# Side-chain changes in a minibinder against ribosomal protein uS17

The target is the bacterial small ribosomal subunit protein uS17.

Target sequence: MPRRVLQGQVISAKSDKTIIVSVERRFKHPMYHKTVKIAKKYAVHDPDNLYNQGDKVKIIESRPISKTKCWRVIEDKGQ

Starting binder sequence: SLEALRQLKEMFQEFMREYDENIREIKALIAEGPSDLLRELLASVKRDREMVRRYFEREIAKEMAQQ

In silico complex, binder last:
């Protein structure tokens, strides 16, 4: 099963080594030409506590590292 | 049209499947180590799922009524 990579924004970083990330998806209603936004929220492993509320992050499914399927931050040093 | 109805149903199924998978993942994390953060996240995702379900069911019903 291919690993999924998502991009979102940190909405909570108050827990040790765990952040909450909101990932927004947009779709266009097929009949009304209106763009609708749906946001999904993920618990994401941040083992070094590098991310704070408001940060933009990329996340990936973290099967190989955890006994429990979860998402993990991808360190993106590019600016 | 029938194509618009088909697209709405496919999007609905995809979103529900994604929410159900996410809920399962959060429940598994809670089972390993409960926390207020994880419980609040689970409740929030369940509310979001319900909102999306209502939206798509309403839109599908509207499209079916126009056939």
């Amino acid at each position: 099963m291919p690993r999924r990579v998502l991009q979102g924004q940190v909405i909570s970083a108050k827990s040790d080594k765990t952040i909450i990330v909101s990932v927004e998806r947009r779709f266009k209603h097929p009949m009304y030409h209106k763009t609708v936004k749906i946001a999904k929220k993920y618990a994401v492993h941040d083992p070094d506590n590098l991310y704070n509320q408001g940060d933009k992050v990329k996340i990936i499914e973290s099967r190989p590292i955890s006994k429990t399927k979860c998402w993990r931050v991808i360190e993106d040093k590019g600016q | 049209s029938l194509e618009a109805l088909r697209q709405l149903k496919e999007m609905f199924q995809e979103f529900m499947r994604e929410y159900d998978e996410n809920i399962r993942e959060i429940k598994a994390l809670i089972a390993e180590g409960p926390s207020d953060l994880l419980r609040e996240l689970l409740a929030s995702v369940k509310r979001d799922r319900e909102m999306v379900r209502r939206y798509f069911e309403r839109e599908i019903a509207k499209e079916m009524a126009q056939q």

All structures and binding effects described here are computed predictions, not measurements.

1. The first variant changes the starting binder by M11Y, in helix 1, where methionine rests against target F27. This variant is predicted to bind better and becomes the parent sequence. Tyrosine also meets F27, while binder E59 stops packing against target H29. Pairing two aromatic rings may account for the gain.

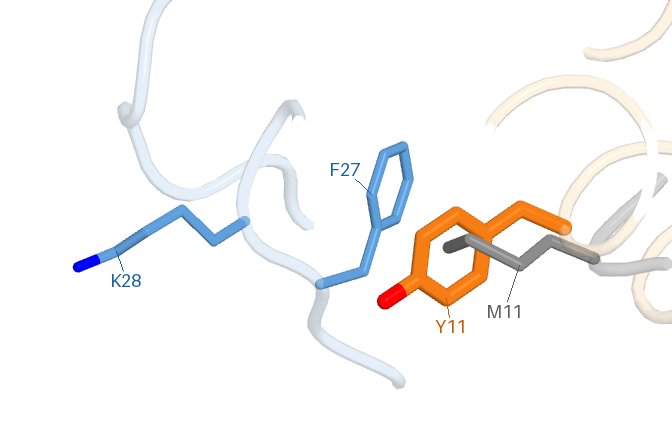
M11Y beside target F27 and K28, with the old side chain in gray, the new one in orange and target residues in blue. The close-ups each come from a single predicted structure, whose polar contacts are dashed; the discussion ignores those that don't recur across predictions.

2. L41Q replaces a helix 2 leucine that nestles among target I20, K41 and A43. With this change, the binder is expected to hold the target far more loosely, so leucine stays. No reliable bound arrangement emerges, leaving no new contacts to read. A polar amide probably suits this largely nonpolar patch poorly.

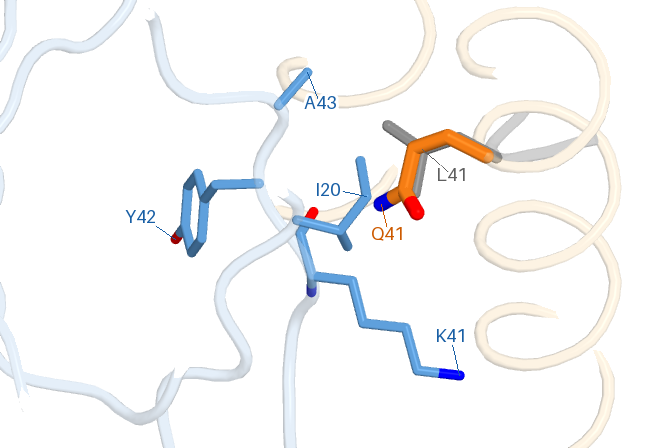
L41Q with target I20, K41, Y42 and A43.

3. In helix 1, N22D alters an asparagine that hydrogen-bonds to the backbone of target K41 and touches target Y42. The change neither helps nor hurts predicted binding and is set aside. Aspartate instead forms a salt bridge with target K40, while binder E18 loses its hold on that lysine and binder Y19 leaves target I38. The gain and losses appear to cancel.

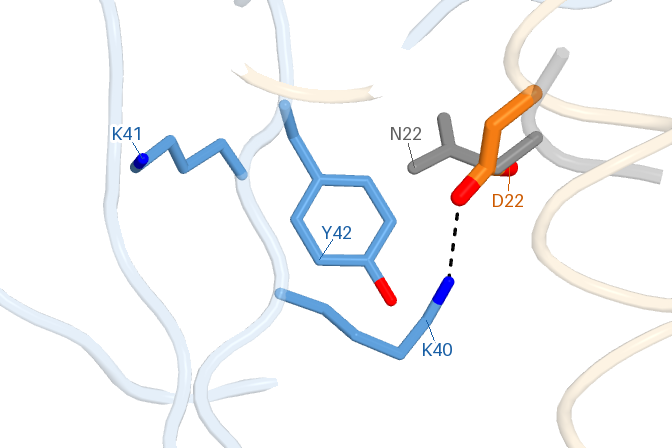
N22D with target K40, K41 and Y42.

4. E63A shortens a helix 2 glutamate lying against target M31. If the binder takes on this change, its engagement will likely be enhanced, and E63A joins the parent sequence. Alanine still touches M31, and binder Q66 now reaches it too. Removing a charge beside the nonpolar methionine may be what helps.

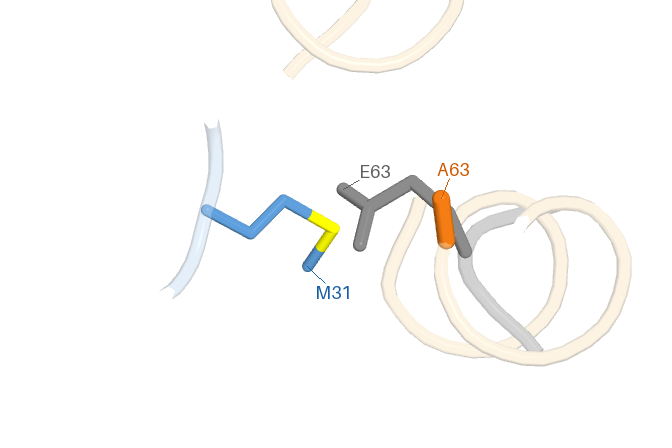
E63A beside target M31.

5. E25W replaces a helix 1 glutamate that forms salt bridges with target R4 and K69 but also sits near the negative target E61. The variant is predicted to bind about as well and is not kept. Tryptophan lies against target K69 and W71. Meanwhile, binder E18 pairs with target R4, and binder E21 comes near the like-charged E61. The new contacts may merely offset the lost bridges.

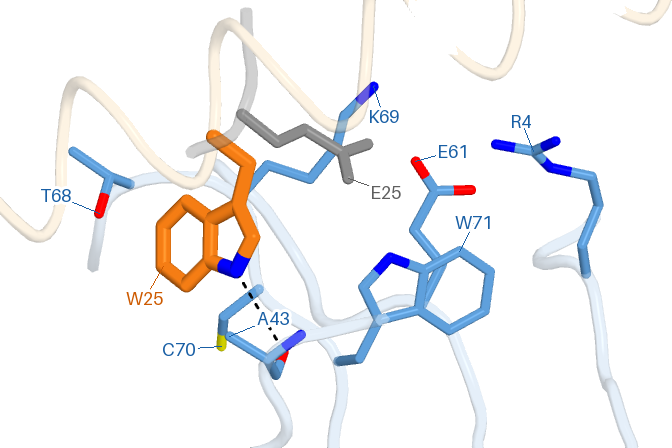
E25W among target residues including R4, E61, K69 and W71.

6. E25N swaps that same glutamate, with its mix of attraction and repulsion, for a small neutral amide. Once the change is made, the modelled binder holds the target more tightly, and it is carried forward. Asparagine and binder E21 both pack against target K69, and binder L37 reaches target K14, although E21 again nears target E61. Relief of repulsion at position 25 may contribute, but tryptophan also removes the charge, so size or polarity probably matters too.

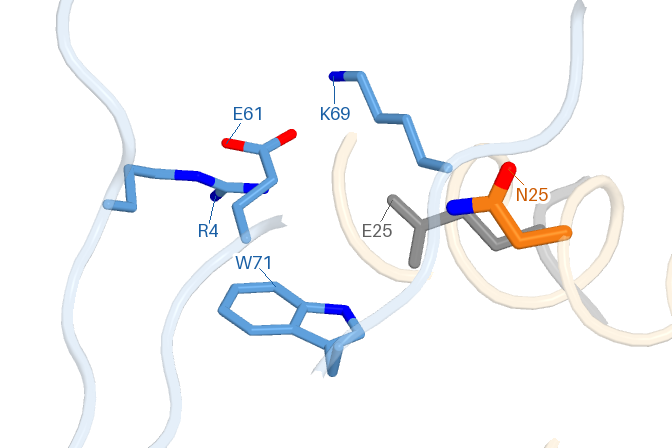
E25N with target R4, E61, K69 and W71.

7. On helix 2, E40Y replaces a glutamate paired with target K14. Computed binding is neither helped nor hurt, and the parent sequence stands. Tyrosine finds no lasting partner, and binder L37 also loses touch with K14, which suggests that contacts with this loop lysine add little.

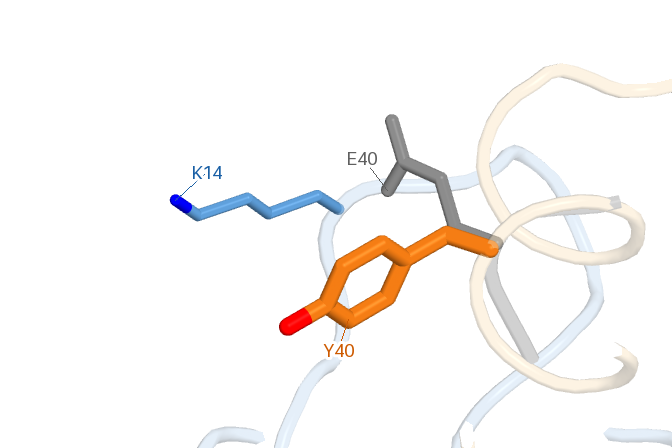
E40Y near target K14.

8. E18D shortens a helix 1 glutamate that bridges to target R25 and K40. With aspartate here, engagement will likely be preserved, and the change is not retained. The shorter acid keeps K40 and trades R25 for target R4. Apparently either arginine can serve as its second partner.

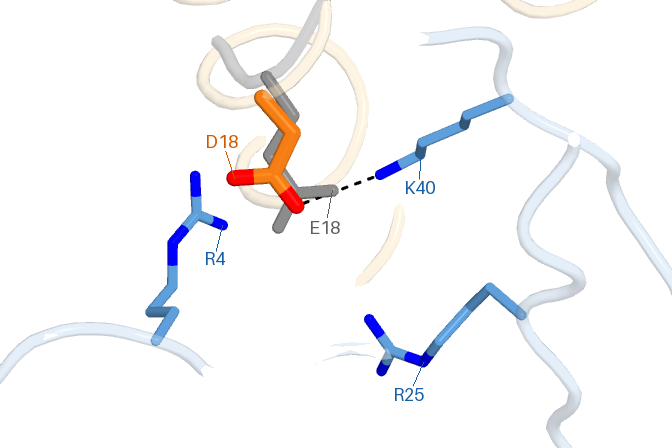
E18D with target R4, R25 and K40.

9. E18V puts a branched nonpolar side chain in place of the same partner of target R25 and K40. The variant is predicted to bind worse, so glutamate remains. Valine touches K40 but cannot form salt bridges, and a new contact between binder L37 and target S15 does not compensate. Read alongside E18D, this suggests that charge matters more than length here.

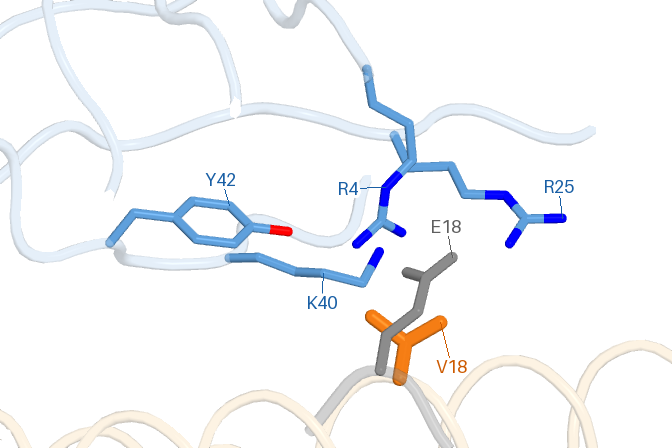
E18V with target R4, R25, K40 and Y42.

10. L38A trims a helix 2 leucine that only grazes target A43. With alanine in place, the binder is expected to attach more loosely, and the change is dropped. Alanine makes no consistent contact, binder L37 shifts from target K14 to S15, and binder A63 loses target M31. The leucine's own faint contact hardly explains the result, but it may help position the binder's helices.

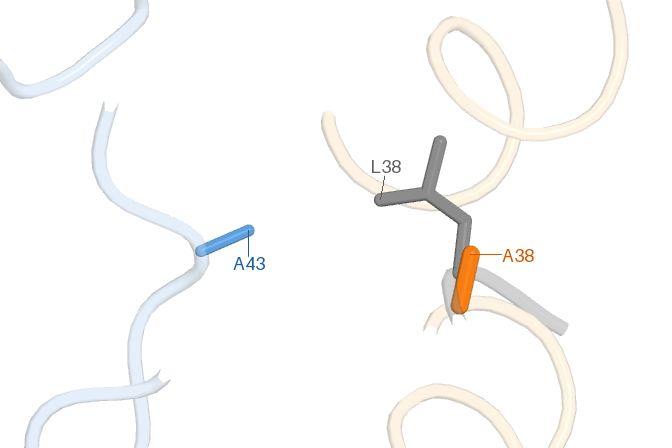
L38A near target A43.

11. Early in helix 1, Q7V replaces a glutamine resting on target P30. The calculation shows neither benefit nor harm to binding, and glutamine is kept. Valine covers the same proline, although binder A63 parts from target M31. Either side chain seems to offer P30 enough surface.

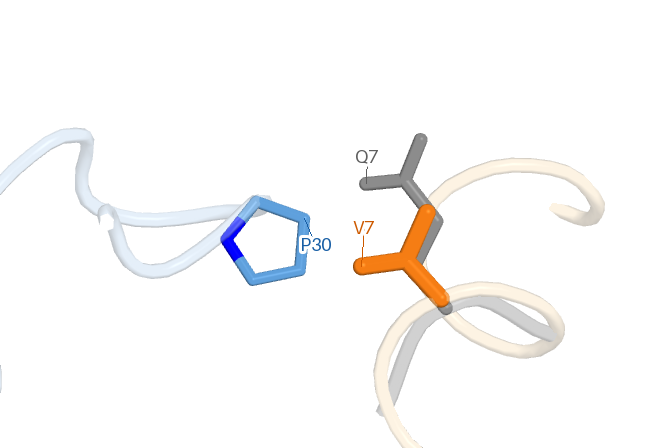
Q7V beside target P30.

12. F15N exchanges a helix 1 phenylalanine, in contact with target R25, F27, I38 and K40, for asparagine. If the binder takes on F15N, its engagement will likely be enhanced, so this variant becomes the parent sequence. The ring's packing gives way to a hydrogen bond with K40. A small polar group may suit the charged R25 and K40 better than a bulky ring does, even though it touches less of the target.

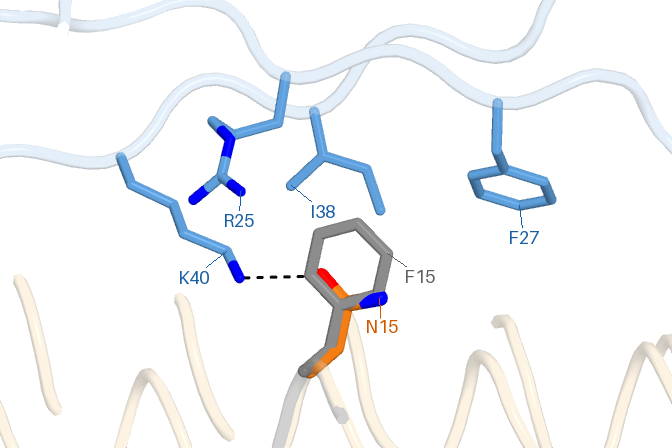
F15N with target R25, F27, I38 and K40.

13. One helical turn along, Y19D replaces a tyrosine leaning on target K40. The variant is modelled to bind about as well, leaving the parent sequence unchanged. Aspartate forms a salt bridge with K40, but binder E18 loses its own. As with N22D, an added acid seems to take over an existing interaction without adding to it.

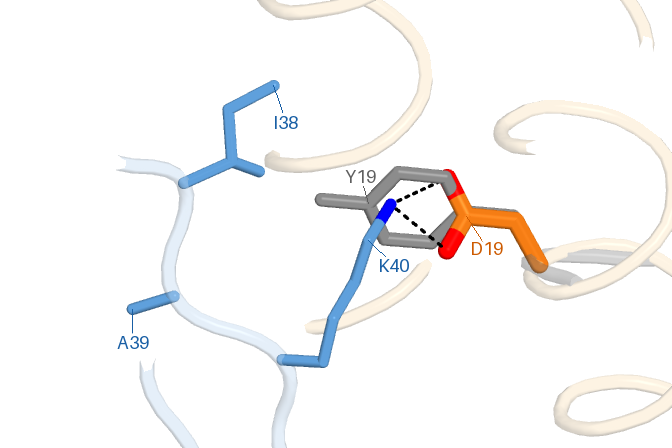
Y19D with target I38, A39 and K40.

14. Y11M restores the starting methionine where tyrosine now meets target F27. After this reversal, the binder is predicted to bind as before, and tyrosine stays. Methionine touches target F27 and P30, and binder A4 gains target M31. Tyrosine's earlier advantage seems to depend on the surrounding sequence, perhaps on nearby position 15, though no variant isolates that link.

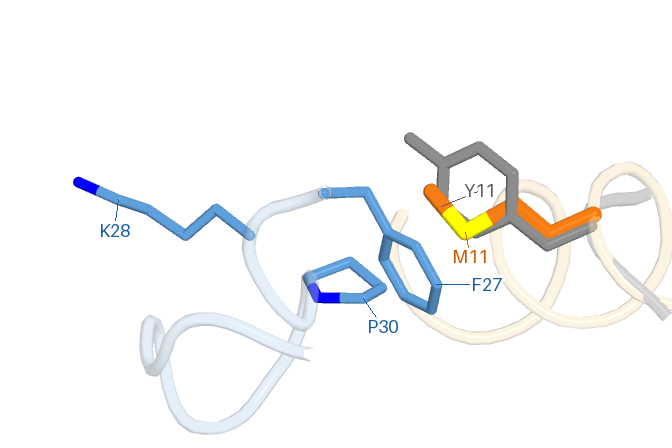
Y11M with target F27, K28 and P30.

15. F56V shrinks a helix 2 phenylalanine that lies across target F27 and I38. The change hurts predicted binding and is discarded. Valine has no stable contact with the target. Binder L8, Y11 and E59 gain packing against target F27, I38 and H29, respectively, but apparently cannot replace the ring's coverage of this hydrophobic strand surface.

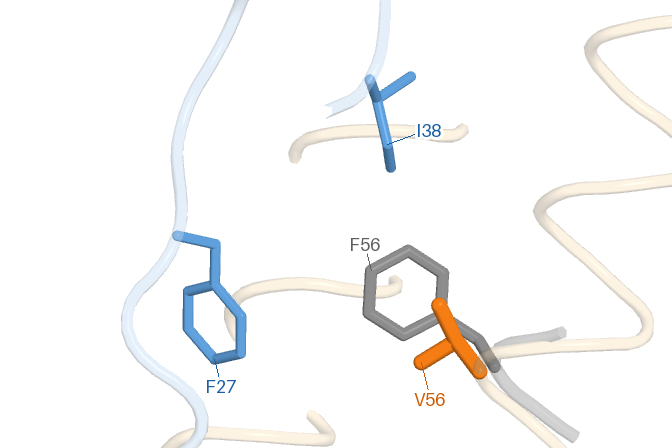
F56V with target F27 and I38.

16. L8I moves the branch point of a helix 1 leucine that touches target H29 and P30. With isoleucine, engagement will likely be preserved, and the parent sequence keeps leucine. The new side chain meets target P30 and M31, probably an even trade of packing along the same loop.

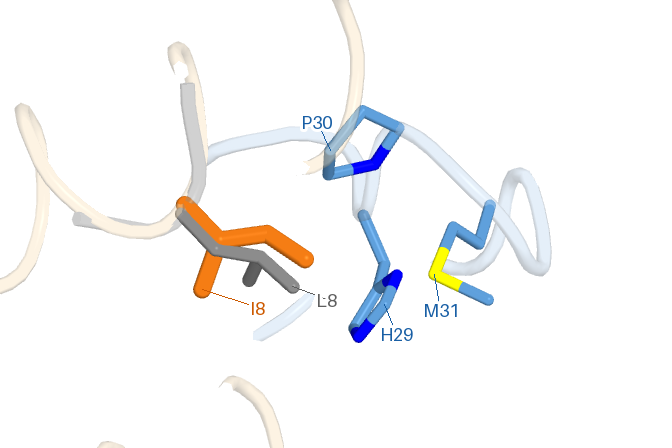
L8I with target H29, P30 and M31.

The best design carries M11Y/F15N/E25N/E63A. It is predicted to bind far better than the starting binder, and its interface is modelled with confidence.

Final binder sequence: SLEALRQLKEYFQENMREYDENIRNIKALIAEGPSDLLRELLASVKRDREMVRRYFEREIAKAMAQQ

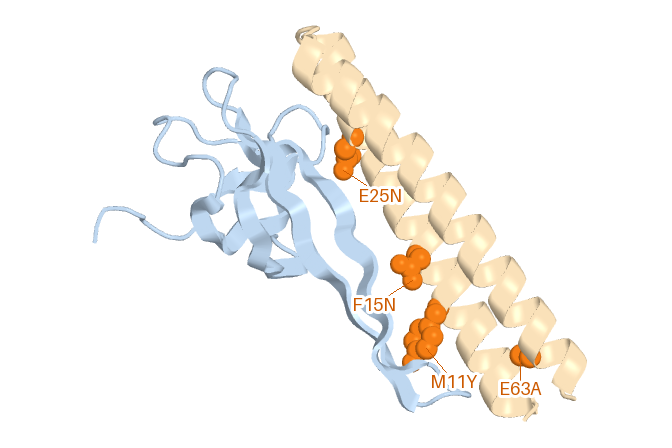
The final complex, with the target in pale blue, the binder in pale orange and the side chains of M11Y/F15N/E25N/E63A as orange spheres.

Against uS17, the predictions favor substantial hydrophobic side chains on helix 2: binder L41 against target I20, K41 and A43, and binder F56 across target F27 and I38. Leucine is also preferred to alanine at binder position 38, perhaps for structural support. Binder S44 and D48 add polar contacts to target K41, but no variant tests them.

On helix 1, the predictions favor polar partners for the target's charged residues. These are an acid at binder position 18 to pair with target K40 and a nearby arginine, a small amide at 15 to hydrogen-bond with that lysine, and another at 25, near target K69 and E61. Elsewhere, alanine is preferred to glutamate at binder position 63, near target M31, and position 11 accepts tyrosine or methionine against target F27 in the final sequence.

The changes to avoid, by these predictions, are making binder position 41 polar, shrinking 38 or 56, and removing the charge at 18. Extra acids at 19 or 22 bring no expected gain, probably because they compete with binder E18 for the same target lysine.